Mutational analysis of an antibody Fv designed against ribosomal protein bS20

The target is small ribosomal subunit protein bS20 from Spirochaetota: MAIHKSVLKRERQTDVARLRNRIIKSKVHTAKLRLEQAIISKDKEDSYARLSTFMSEVDKSVKRGIFQRNKGARLKSRATKKVKIAFNEMLVK

The starting Fv, numbered sequentially along each chain, is: VH: DVQLQESGPGLVKPSQSLSLTCTVTGYSITSGAFWNWIRQFPGNELEWMGYIFATGDTDYNPSLKSRISITRDTSKNQFFLQLNPVTTEDTATYYCARTDLRDFTLDYWGQGTLVTVSA VL: DIKMTQSPSLMSASPGEKVTMTCSASSSFSYIYWYQQKPRSSPKPWIYLTSNLASGVPARFSGSGSGTSYSLTISSMEAEDAATYYCQQRYKNLRTFGAGTKLEIK

All structures and binding effects described here are computed predictions, not measurements.

Round 1 combines heavy-chain F34W, L101K and F104M, and predicted affinity falls sharply. The original side chains together cover target E45, D46, Y48 and A49. The variant cannot be placed reliably on the target, and no single mutation can be blamed.

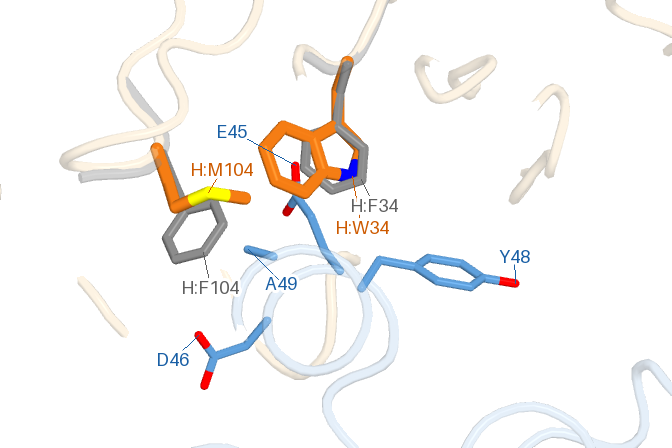
Heavy-chain F34W and F104M are overlaid on the earlier pose near target E45, D46, Y48 and A49, with old side chains gray, new ones orange and target residues blue. Throughout, dashed lines are the polar contacts of just the one model drawn; the text follows the consensus of the predictions, so the two can differ.

Round 2 tests heavy-chain F34H alone, which is predicted to bind far more weakly than the starting design. Phenylalanine lies against target E45 and Y48, whereas histidine yields no dependable binding mode. A smaller, more polar ring appears to suit this site poorly.

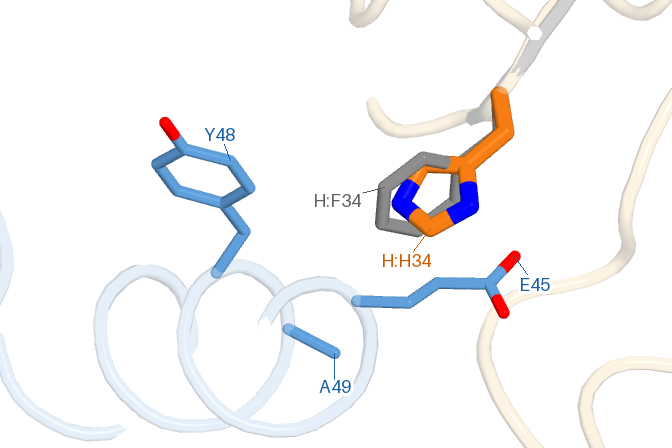
Heavy-chain F34H is overlaid on the earlier pose beside target E45, Y48 and A49.

With heavy-chain Y51E and light-chain Y31W in round 3, the modelled interface deteriorates severely. Heavy-chain Y51 originally rests on target E45, while light-chain Y31 has no stable contact. The variant's placement is uncertain, but repulsion between the new glutamate and target E45 is a plausible contributor.

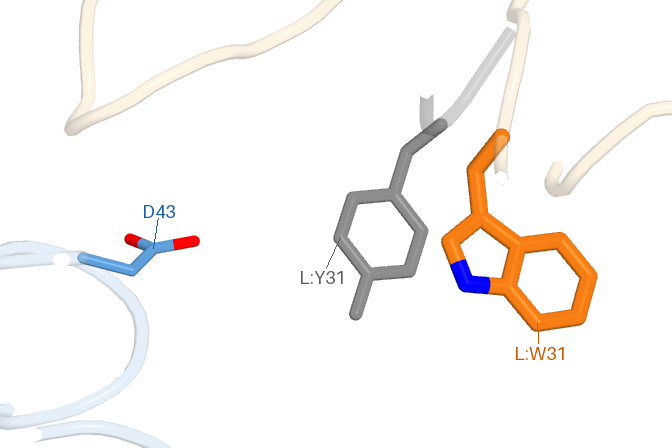
Light-chain Y31W is superimposed on the earlier pose near target D43.

Round 4 introduces heavy-chain D57Y, and predicted affinity rises. Aspartate touches target Y48 and forms a salt bridge with target K84; tyrosine packs against both, suggesting that added packing outweighs the lost charge pair. Light-chain N93 also gains a hydrogen bond to the backbone of target K42, while light-chain K92 loses contact with that residue. This variant replaces the starting design as the reference.

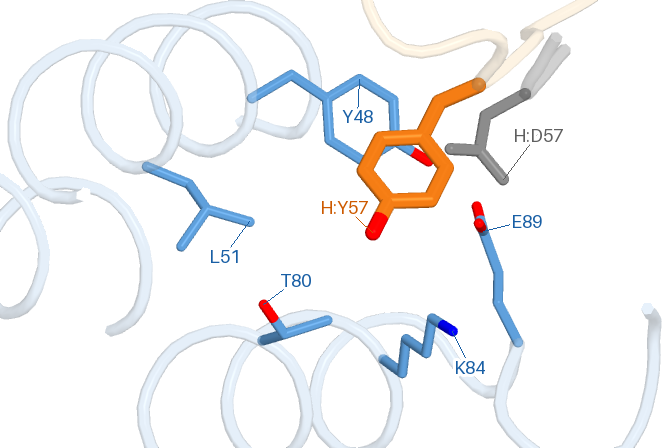
Heavy-chain D57Y is shown with target Y48, K84 and E89.

In round 5, heavy-chain T58I, R102D and F104H give a design that is superior by the score and becomes the reference. Heavy-chain D102 forms a salt bridge with target R50, where the like-charged arginine had no steady partner. Heavy-chain H104 gives up phenylalanine's contact with target A49 but keeps the packing on target E45 and D46 and hydrogen-bonds to both. T58I removes a marginal contact with target Y48. The new polar pairings probably explain the gain, although none is tested alone.

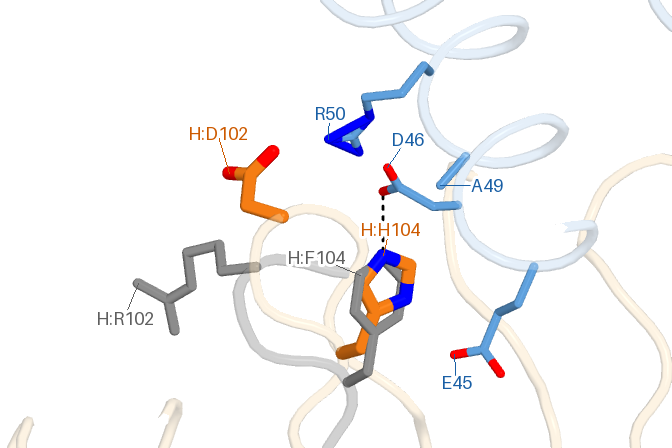
Heavy-chain F104H and R102D appear with target E45, D46, A49 and R50.

Round 6 pairs heavy-chain Y57M with light-chain R90T, and the result is far inferior by the score. In the reference, the tyrosine contacts target Y48 and E89, and the arginine forms salt bridges with target D43 and E45. No reliable complex emerges, possibly because threonine cannot replace that positive charge.

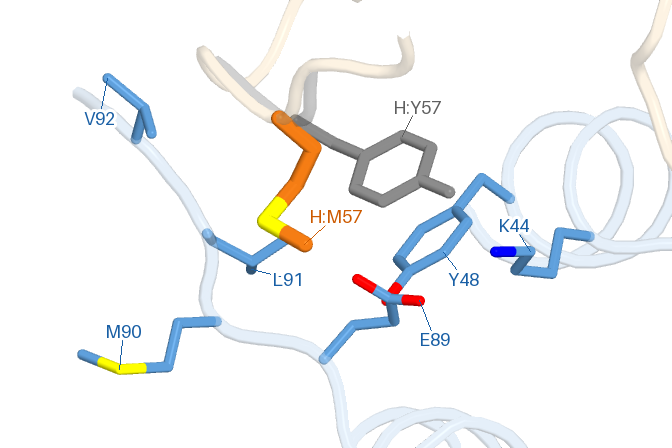
Heavy-chain Y57M is overlaid on the earlier pose near target K44, Y48 and E89.

Light-chain Y31P, in round 7, leaves predicted affinity essentially unchanged and is not retained. Tyrosine only grazes target D43 and proline makes no persistent contact, so the position seems peripheral.

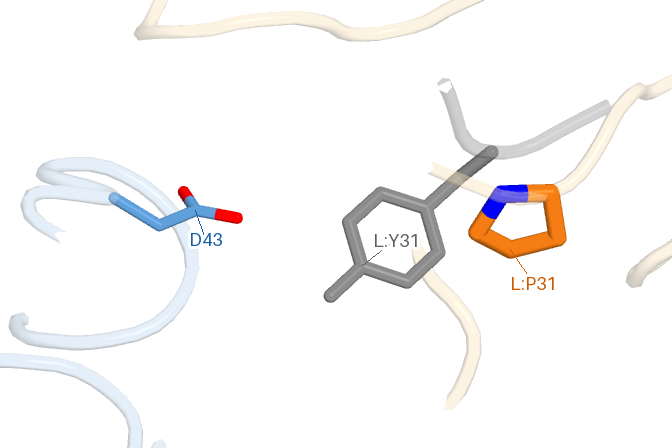
Light-chain Y31P is shown beside target D43.

Round 8 brings heavy-chain G32D, F53M and L101F, and the variant scores about level with the reference, which stays in place. Heavy-chain residue 32 brushes target S52 either way. Methionine keeps target Y48 but loses S52, while the new phenylalanine picks up S52 and preserves leucine's contacts with target A49 and R50. These shifts may offset each other.

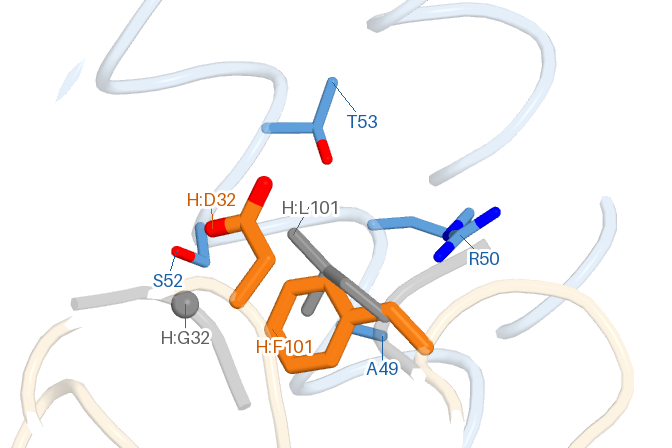
Heavy-chain L101F and G32D appear with target A49, R50, S52 and T53.

Round 9 combines heavy-chain Y57E and D102E with light-chain R90S; predicted affinity falls steeply. The replaced residues supply packing on target Y48 and E89 and salt bridges to target R50, D43 and E45, and the variant has no trustworthy pose. Adding an acid and removing a base probably disfavors binding near these acidic target residues.

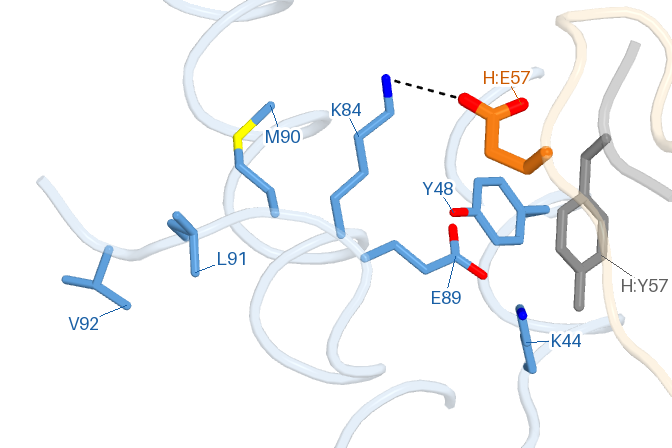
Heavy-chain Y57E is shown with target K44, Y48, K84 and E89.

With heavy-chain A54S and Y57V in round 10, the design is predicted to bind more tightly, and it becomes the reference. Valine retains contact with target Y48 but not E89, heavy-chain F53 loses target S52, and heavy-chain residue 54 has no stable contact before or after. The contacts do not explain the gain, though they suggest that position 57 needs no aromatic ring.

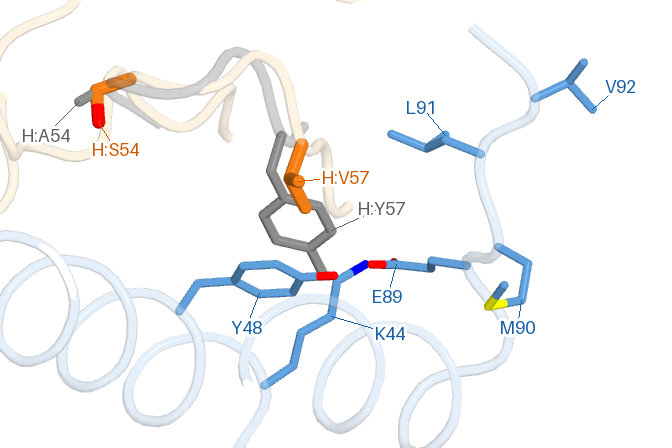
Heavy-chain Y57V and A54S appear with target K44, Y48 and E89.

Round 11 applies heavy-chain F53W and H104K with light-chain R90N, and the modelled interface deteriorates greatly. The mutations replace a ring resting on target Y48 and two polar partners of the acidic cluster at target D43, E45 and D46. The variant cannot be positioned with confidence, and the three effects cannot be separated.

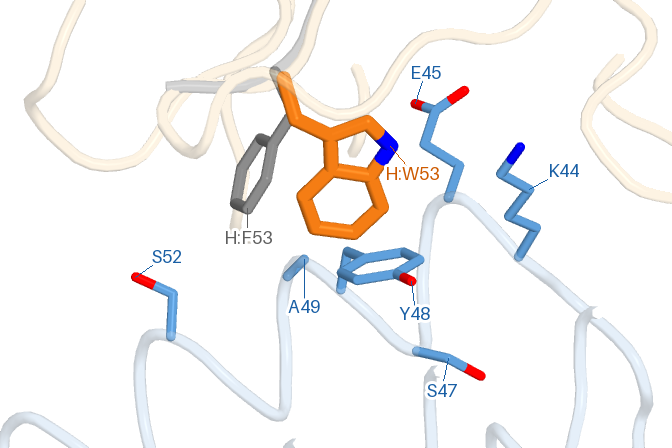
Heavy-chain F53W is superimposed on the earlier pose near target E45, Y48 and S52.

In round 12, heavy-chain D59E makes no appreciable difference to predicted affinity and is not carried forward. The longer side chain turns packing on target K44 into a salt bridge, and light-chain R90 gains packing on target E45. The cost of desolvating and ordering the charged pair may cancel its benefit.

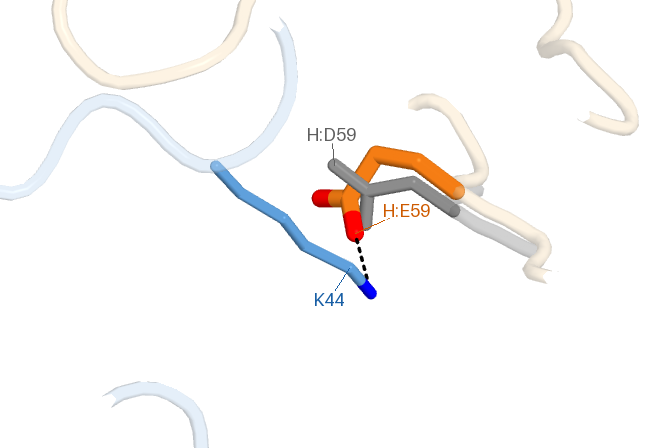
Heavy-chain D59E is shown beside target K44.

Heavy-chain F34Y, Y51T and L101M, in round 13, prove far inferior by the score. The new tyrosine keeps its packing and adds hydrogen bonds to the backbone of target E45 and A49, but threonine loses target E45 and methionine loses target S52. Heavy-chain F53 gains contact with target K44 and E45, hinting at a shifted fit. Extra hydrogen bonds evidently do not ensure improvement.

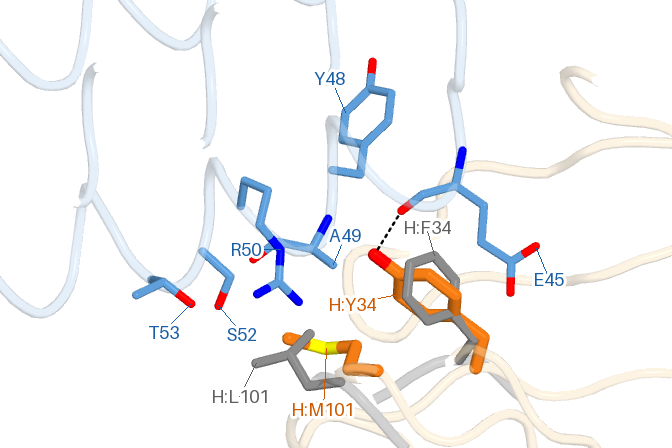
Heavy-chain F34Y and L101M appear with target E45, A49, R50 and S52.

Round 14 joins heavy-chain F34V to light-chain R90K, and the variant is predicted to bind much more weakly. Lysine preserves the salt bridges to target D43 and E45, but valine loses target A49 and scarcely reaches E45. Heavy-chain Y51 and F53 gain contacts, while heavy-chain H104 releases target E45 and light-chain N93 loses its hydrogen bond to the backbone of target K44. Removing the ring may unsettle its neighbors, although the lysine could also contribute.

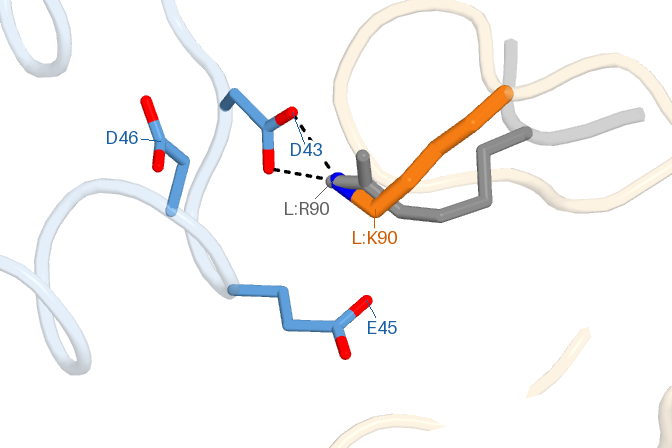
Light-chain R90K is shown with target D43, E45 and D46.

Round 15 tests heavy-chain F53Y with light-chain R90Q, and predicted affinity falls by a wide margin. The reference residues pack on target Y48 and pair with target D43 and E45, respectively; the variant finds no convincing orientation. Loss of the positive charge is a likely cause, but the added hydroxyl cannot be excluded.

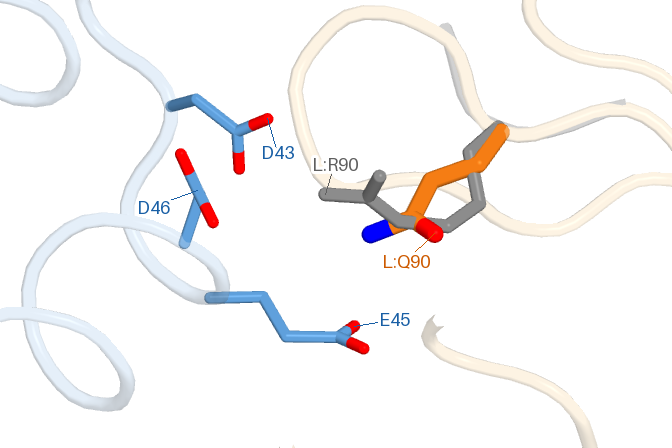
Light-chain R90Q is overlaid on the earlier pose beside target D43, E45 and D46.

The best design is that of round 10, which is predicted to bind far more tightly than the start and has a confidently modelled interface. Its net mutations are heavy-chain A54S, D57V, T58I, R102D and F104H: VH: DVQLQESGPGLVKPSQSLSLTCTVTGYSITSGAFWNWIRQFPGNELEWMGYIFSTGVIDYNPSLKSRISITRDTSKNQFFLQLNPVTTEDTATYYCARTDLDDHTLDYWGQGTLVTVSA VL: DIKMTQSPSLMSASPGEKVTMTCSASSSFSYIYWYQQKPRSSPKPWIYLTSNLASGVPARFSGSGSGTSYSLTISSMEAEDAATYYCQQRYKNLRTFGAGTKLEIK

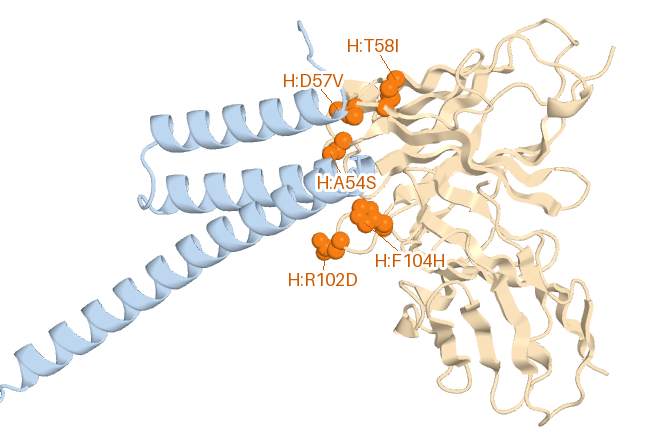
The final complex shows the target in pale blue, the binder in pale orange and the side chains that differ from the start as orange spheres.

The predictions favor a binder that complements the charges along target residues 42 to 52 and packs closely on the helix there. The acidic cluster of target D43, E45 and D46 is met by positive charges at light-chain R90 and R95 and a hydrogen-bonding histidine at heavy-chain 104, while target R50 suits an aspartate at heavy-chain 102. Light-chain N93 and heavy-chain D59, with the backbone of heavy-chain I58, hold the region around target K44.

For packing, the models favor aromatic rings at heavy-chain F34, Y51 and F53 against target E45, Y48 and A49, a hydrophobic residue at heavy-chain 101, and valine or tyrosine rather than an acid at heavy-chain 57. They argue against replacing heavy-chain F34, heavy-chain Y51 or light-chain R90: every variant that does so fares much worse, although only heavy-chain F34H shows this in isolation.